The target is a sulfotransferase family protein from Sphingomonadaceae.

Target sequence: MILSFSRRFAFIAIPKTAGHALRTALRPLLAPNDWEQCTLFDRRYFPVAPLAAIGHGHLSYRDVQPFLLPSQWDAMTSFAVVRSPFDRFLSFARFAWRKGDAMERDPLGTMKRALKDDRGHILLRPQHEFVCDDDGRIRTSLLLRHENLAADMARLSAALGAPLAPLEPVNVSPENQGATLDAELADMIRARYARDFALFGYDPDAAP

Starting binder: MDPRKDLKDELEEMANEDPSVRKDFEEIIEILENANEDILLDLLETVQEAQDKGYTPKEIILELYELVKFLFQ

Backbone model:
Amino acid sequence: MILSFSRRFAFIAIPKTAGHALRTALRPLLAPNDWEQCTLFDRRYFPVAPLAAIGHGHLSYRDVQPFLLPSQWDAMTSFAVVRSPFDRFLSFARFAWRKGDAMERDPLGTMKRALKDDRGHILLRPQHEFVCDDDGRIRTSLLLRHENLAADMARLSAALGAPLAPLEPVNVSPENQGATLDAELADMIRARYARDFALFGYDPDAAP
Amino acid sequence: MDPRKDLKDELEEMANEDPSVRKDFEEIIEILENANEDILLDLLETVQEAQDKGYTPKEIILELYELVKFLFQ
Repeated sequence: MILSFSRRFAFIAIPKTAGHALRTALRPLLAPNDWEQCTLFDRRYFPVAPLAAIGHGHLSYRDVQPFLLPSQWDAMTSFAVVRSPFDRFLSFARFAWRKGDAMERDPLGTMKRALKDDRGHILLRPQHEFVCDDDGRIRTSLLLRHENLAADMARLSAALGAPLAPLEPVNVSPENQGATLDAELADMIRARYARDFALFGYDPDAAP
Repeated sequence: MDPRKDLKDELEEMANEDPSVRKDFEEIIEILENANEDILLDLLETVQEAQDKGYTPKEIILELYELVKFLFQ
């Protein structure tokens, strides 16, 4: 997460939605008293001991809300990058089994077991859990889409009143698409992420 | 997937490539023995990002050692 008090913005870093590219574009805007929680090499933690102790940079709105007045958050331009739940899950699966041959031998069985055996891993956590309050309302003023990120960065730049550096090219898989999803796996993803499809306006019938 | 095993295997591979950080690797694994799986998953993602940026095994292990000491001490 980034909280810029000097620039009056908040960035919620949802896992597997290009958080690194966003942090690189936003860091030049940060003043010394602005807050960033990011691990390894950056060694940036919020100056709030319970938040720093979480140890990762994927803080939710609900994680930080107890330490802020509602008026402080509402005065910020708040945003997150959201992604198709299908593509986000595929990104996780390629990361999780990048070693060995499980994704080459049995991609469907491997991914189905990942959803069945999920222990609430942060990389599999529904995107709405990062940006919603306890009443299930979205607490960001902007949503950026991984699928349209270059154009959405222009909208963000306008909302912040500040120029943003162009994003580095996002690595896209050069492989074929959709060959790893069957009807059962697509139904499992729809069921797990049903609120993400509805809240963020992704088509549950547009499986890749 | 086993985040603890996968992180251990990743860091062990780095320590085999650069033996000067073997002790630091061993201490990292000891400190992380009871770490939350969400922290281990985030560390795995961050290690991969550092490798993609061209950080060396030594740079990654030494930075990770200081990080885990901060988090668990």

Nothing here was measured experimentally; the structures and the effects on binding are all computational predictions.

The first step is Phe70Glu, in the binder's fourth helix, where the phenyl ring rests against target Tyr45. On assessment, the variant is predicted to perform like the starting design, which remains the incumbent. The glutamate only grazes target Arg43 and Tyr45, and binder Glu59 loses contact with target Phe41. The aromatic contact apparently contributes little.

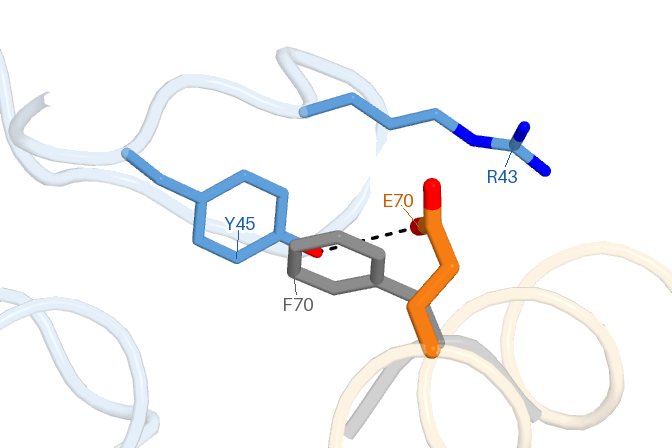
Phe70Glu beside target Arg43 and Tyr45, with the old side chain in gray, the new one in orange and target residues in blue. Here and below, any dashes link polar atoms that lie close in one sampled model; the text goes by what most predictions agree on, which may be fewer bonds.

Asp38Ser changes a third-helix aspartate that lies against target Ile122, hydrogen-bonds to its backbone and forms a salt bridge with target Arg125. My guess from the modelling is that this weakens binding, so Asp38 stays. The serine cannot be placed reliably, which limits interpretation, but a short, neutral side chain could not keep the salt bridge.

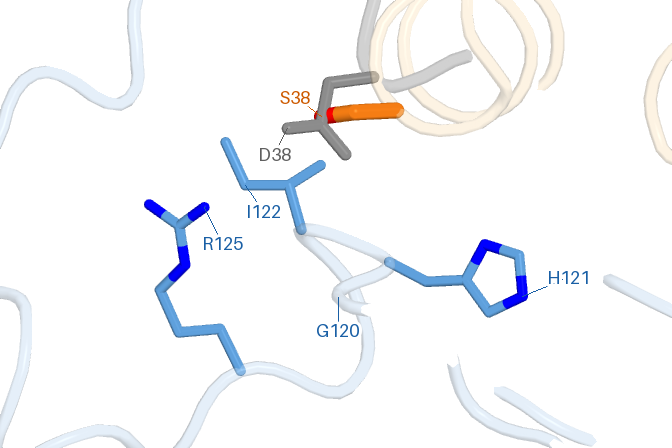
Asp38Ser with target Gly120, His121, Ile122 and Arg125.

Further along that helix comes Thr46Gln. The threonine hydrogen-bonds to target Thr39 and touches target Leu40. The model says the mutation greatly strengthens the interface, and this variant becomes the incumbent. Gln46 stays against Leu40 and now hydrogen-bonds to its backbone, while binder Glu37 loses its packing against target His121. The longer amide may reach a better-placed partner than the hydroxyl could, though that hardly explains so large a gain.

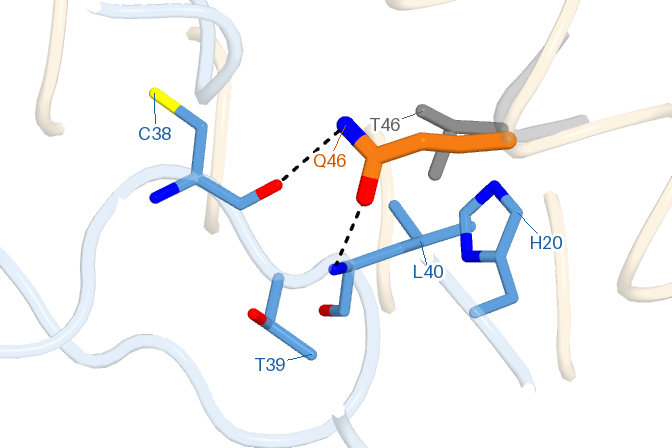
Thr46Gln with target His20, Cys38, Thr39 and Leu40.

Gln48Asp, also in the third helix, replaces a glutamine lying against target Phe95 and Arg98. The resulting complex is predicted to be tighter than the incumbent's, so the mutation is kept. Aspartate retains both contacts and adds a salt bridge to Arg98. That charge pair seems to outweigh the contacts lost elsewhere: binder Glu10 with target Lys99, binder Leu44 with target Phe95, and binder Gln51 with target Arg98.

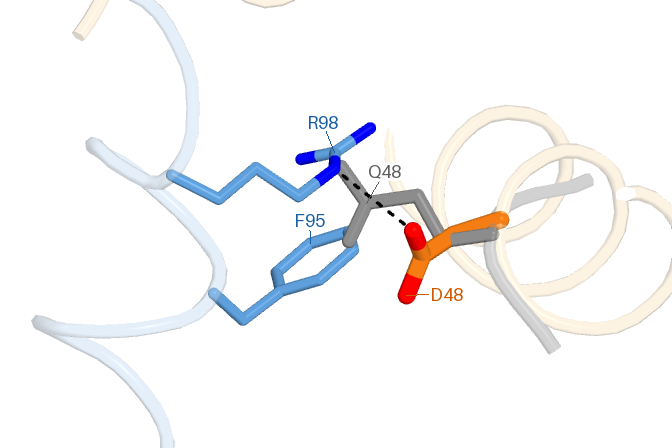
Gln48Asp with target Phe95 and Arg98.

Ile39Gln alters a hydrophobic residue early in the third helix that touches target Ile54 and Gly55. The computed verdict is beneficial, and the mutation joins the incumbent. Glutamine still touches Gly55 and makes hydrogen bonds to the backbone of target Ala53 and Ile54. This patch probably suits an amide because it offers main-chain polar groups, which isoleucine can cover but cannot bond with.

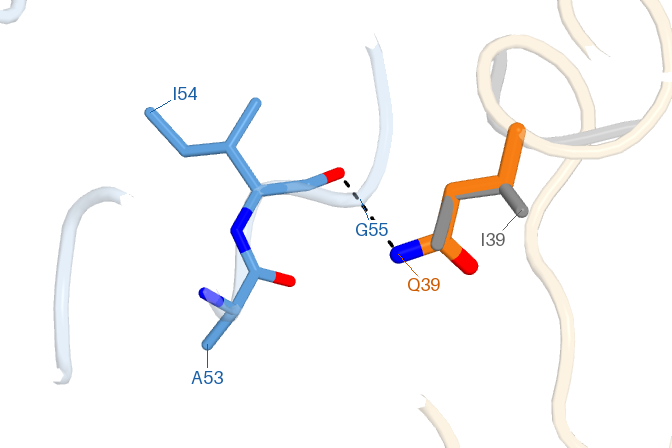
Ile39Gln with target Ala53, Ile54 and Gly55.

Asp48Glu lengthens the newly installed acid, which contacts target Phe95 and pairs with target Arg98. This binder is expected to perform like the incumbent, and Asp48 is retained. Glutamate makes the same contacts, and binder Glu13 picks up a salt bridge to target Lys99. Negative charge appears to matter more than exact reach at position 48.

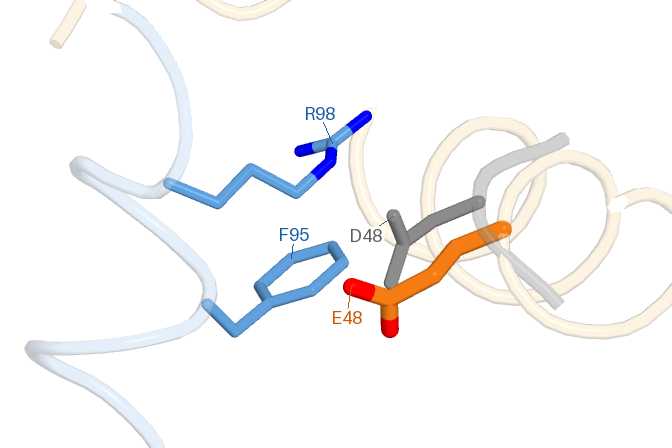
Asp48Glu with target Phe95 and Arg98.

Next door, Glu49Asn replaces a glutamate that leans on target His20 and hydrogen-bonds to it. Going by the prediction, I expect binding to be unchanged, and the mutation is not carried forward. Asparagine keeps touching the histidine but drops the hydrogen bond, which suggests that neither that bond nor the charge brings much net benefit.

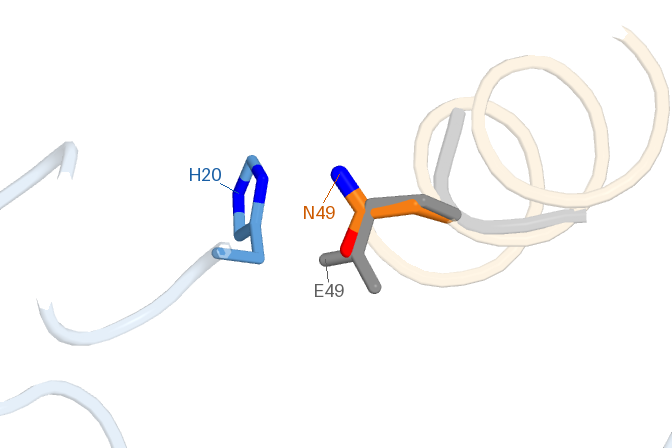
Glu49Asn with target His20.

Asp38Tyr puts an aromatic ring in place of the aspartate that links to the backbone of target Ile122 and the charge of target Arg125. The model says the interface is much weaker, so the incumbent stands. Tyrosine lies against target His121 and Ile122 but makes neither polar interaction. Binder Gln39 also loses its hold on target Ile54 and Gly55, and binder Met1 leaves target Phe92. The bulk probably disturbs the fit, adding to the cost of the missing charge.

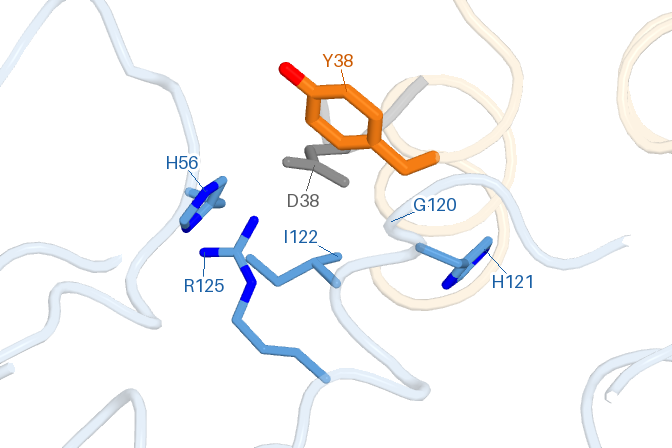
Asp38Tyr with target His56, Gly120, His121, Ile122 and Arg125.

Val47Leu enlarges a third-helix residue that only brushes target Leu40. The modelled complex is likely no different in strength from the incumbent's, and valine stays. Leucine makes equally marginal contact with Leu40, so the extra carbon seems to find no useful target surface to bury.

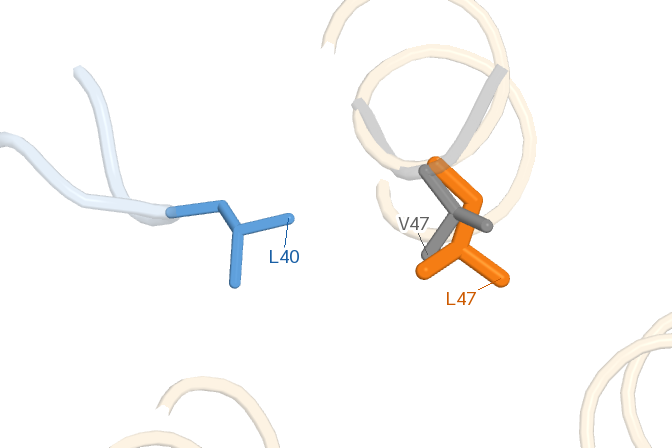
Val47Leu with target Leu40.

Asp38Asn keeps the shape but removes the charge of the residue that engages target Ile122 and Arg125. The predicted verdict is detrimental, and the variant is set aside. Asparagine preserves both the packing against Ile122 and the bond to its backbone, but the Arg125 salt bridge is gone. Although a few other contacts shift, this is the cleanest hint that the charge matters, and it agrees with the serine and tyrosine results.

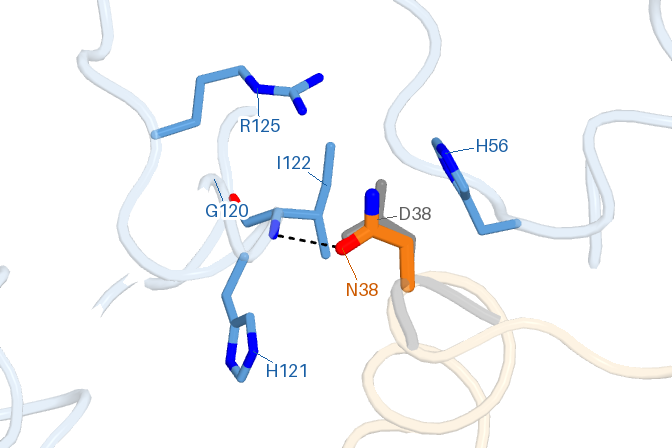
Asp38Asn with target His56, Gly120, His121, Ile122 and Arg125.

In the fourth helix, Glu59Lys reverses the charge of a residue resting on target Phe41. The computed assessment puts this binder level with the incumbent, which is kept. Lysine rests on the same ring. Both side chains have methylene groups that can lie against an aromatic surface, which may be why the sign of the charge makes little difference.

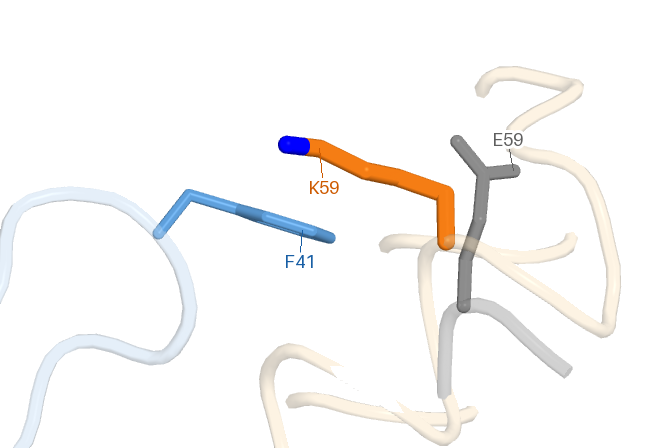
Glu59Lys with target Phe41.

Met1Val changes the binder's N-terminal residue, which nestles among target Phe92, Ala96 and Trp97. My reading of the prediction is that binding weakens, so methionine stays. Valine still meets the two aromatic residues but no longer reaches Ala96. A short, branched side chain probably fills this hydrophobic patch less well than a long, flexible one.

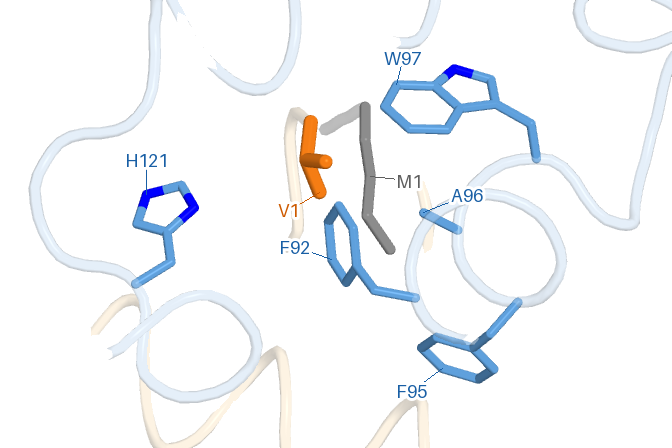
Met1Val with target Phe92, Phe95, Ala96, Trp97 and His121.

Leu71Gln, near the end of the fourth helix, replaces a leucine touching target Tyr45 and Gly55. The model says the interface is about as strong as before, and the incumbent is unchanged. Glutamine keeps Gly55, gives up Tyr45 and hydrogen-bonds to the backbone of target Ala52. This looks like an even trade of nonpolar contact for a polar one, so a new hydrogen bond need not be a gain.

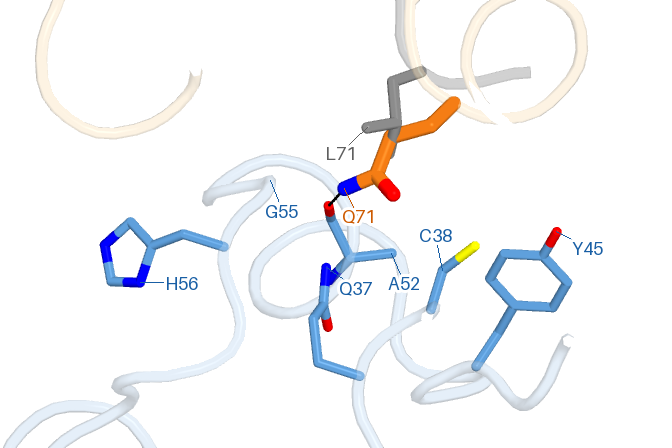
Leu71Gln with target Gln37, Cys38, Tyr45, Ala52, Gly55 and His56.

The next step, Glu59Asp, shortens the acid that sits against target Phe41. The complex is predicted to be about as tight as the incumbent's, so Glu59 remains. Aspartate still reaches the ring, suggesting that this contact tolerates a modest change of length as well as a change of charge.

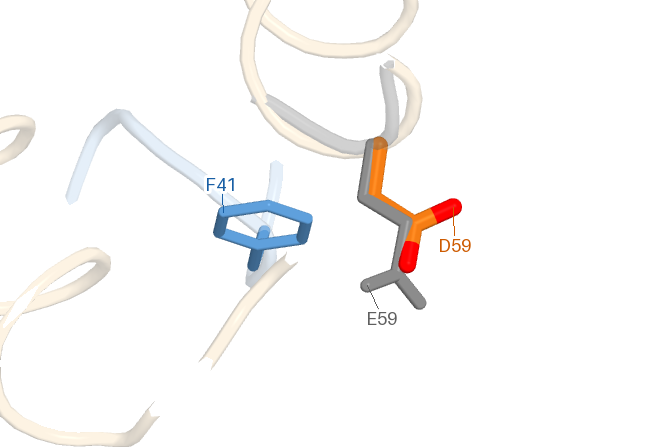
Glu59Asp with target Phe41.

One helical turn along, Glu63Ile replaces a glutamate that contacts target Leu40, Phe41 and Arg43 and forms a salt bridge with the arginine. The computed verdict is strongly detrimental, and the mutation is dropped. Isoleucine keeps the two hydrophobic neighbours but loses Arg43 altogether, and binder Leu71 comes off target Gly55. The missing charge pair is the likeliest cause, however greasy the rest of this site looks.

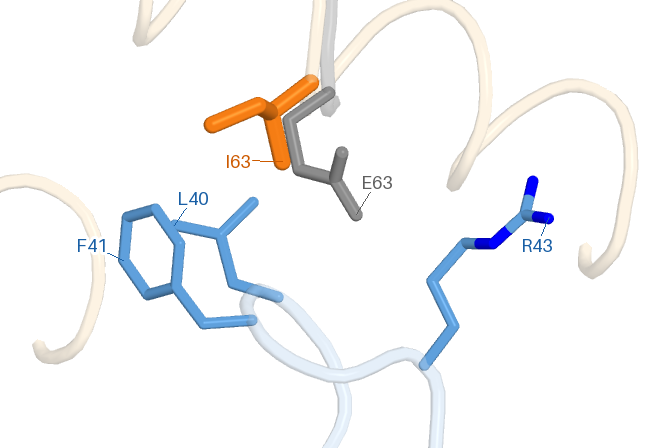
Glu63Ile with target Leu40, Phe41 and Arg43.

Leu41Ala trims a third-helix leucine lying against target His121 and Leu123. The variant is predicted to match the incumbent and is not adopted. Alanine still touches both residues. Binder Met1 and Pro3 gain contact with His121, while several other contacts lapse, including that of Met1 with target Trp97. Small rearrangements may compensate for the lost bulk.

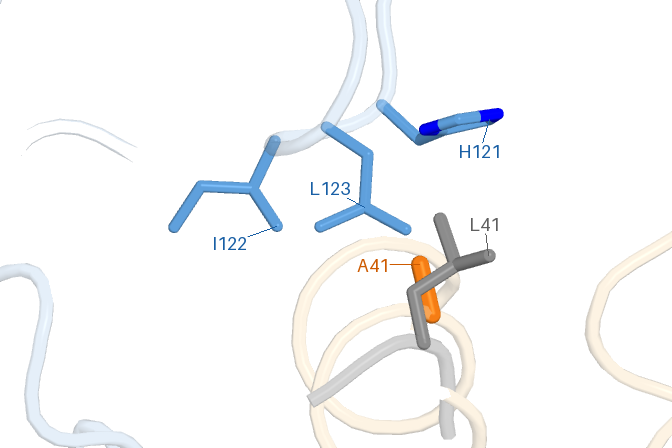
Leu41Ala with target His121, Ile122 and Leu123.

Glu59Trp places a large aromatic side chain where glutamate meets target Phe41. From the model, I expect much weaker binding, and the incumbent stays. Tryptophan finds no lasting contact with the target, and binder Glu63 loses its packing against target Leu40 and Phe41. Since lysine and aspartate are both tolerated here, the likely trouble is that the bulky indole unsettles the neighbouring contacts.

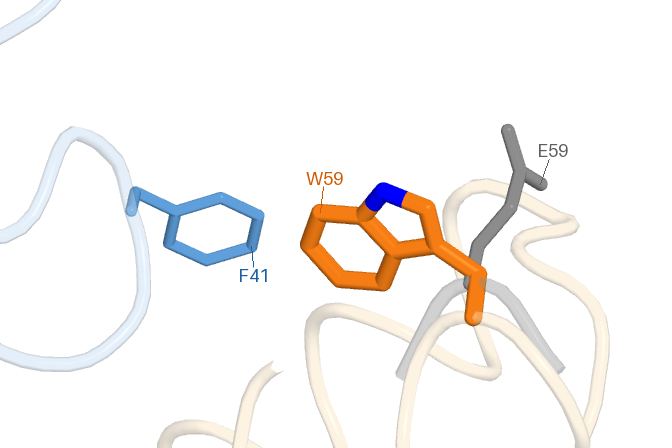
Glu59Trp with target Phe41.

Glu63Asp shortens the acid that lies against target Leu40 and Phe41 and pairs with target Arg43. The model says this strengthens the interface, and the variant becomes the incumbent. Aspartate keeps the salt bridge and both hydrophobic contacts, and adds a hydrogen bond to the Phe41 backbone. Binder Asp42 also gains hydrogen bonds to target His58 and the backbone of target Gly57. The shorter acid may seat the binder more snugly while preserving the charge that isoleucine lacks.

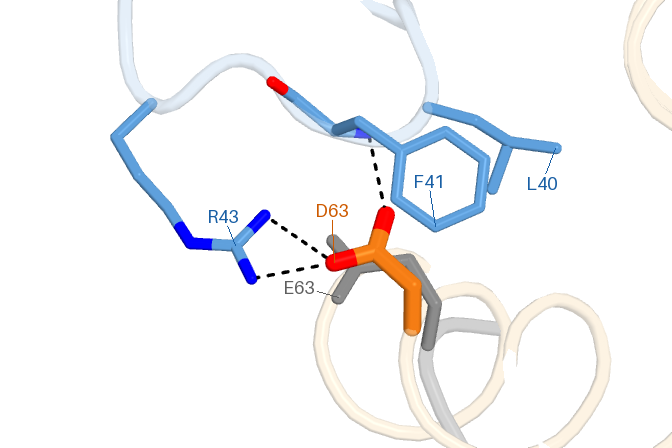
Glu63Asp with target Leu40, Phe41 and Arg43.

The best design overall carries Ile39Gln/Thr46Gln/Gln48Asp/Glu63Asp. It is predicted to bind far better than the start, and its interface is modelled with confidence.

Final binder: MDPRKDLKDELEEMANEDPSVRKDFEEIIEILENANEDQLLDLLEQVDEAQDKGYTPKEIILDLYELVKFLFQ

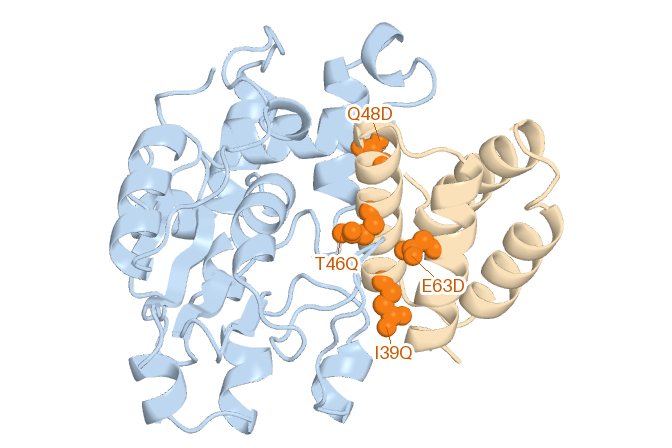
The whole final complex, with the target in pale blue, the binder in pale orange and the side chains that differ from the start as orange spheres.

For this target, the predictions favor acids on the binder's third and fourth helices placed opposite arginines in the target's loops: Asp38 facing Arg125, Asp or Glu at 48 facing Arg98, and Asp in preference to Glu at 63 facing Arg43. They also favor glutamine at binder positions 39 and 46, within reach of the target backbone around Ile54 and Leu40. Gln46 brings the largest predicted gain, although in the final complex it only rests against Leu40, so its hydrogen bond is an uncertain explanation. At binder position 1, methionine is preferred to valine for the target's Phe92, Ala96 and Trp97 patch.

Binder positions 41, 47, 49, 70 and 71 each tolerate the one substitution tried, and position 59 accepts Glu, Asp or Lys. The predictions argue against removing the negative charge at 38 or 63, shortening the side chain at 1, and putting a bulky aromatic at 38 or 59, even where a nearby target ring makes one look inviting.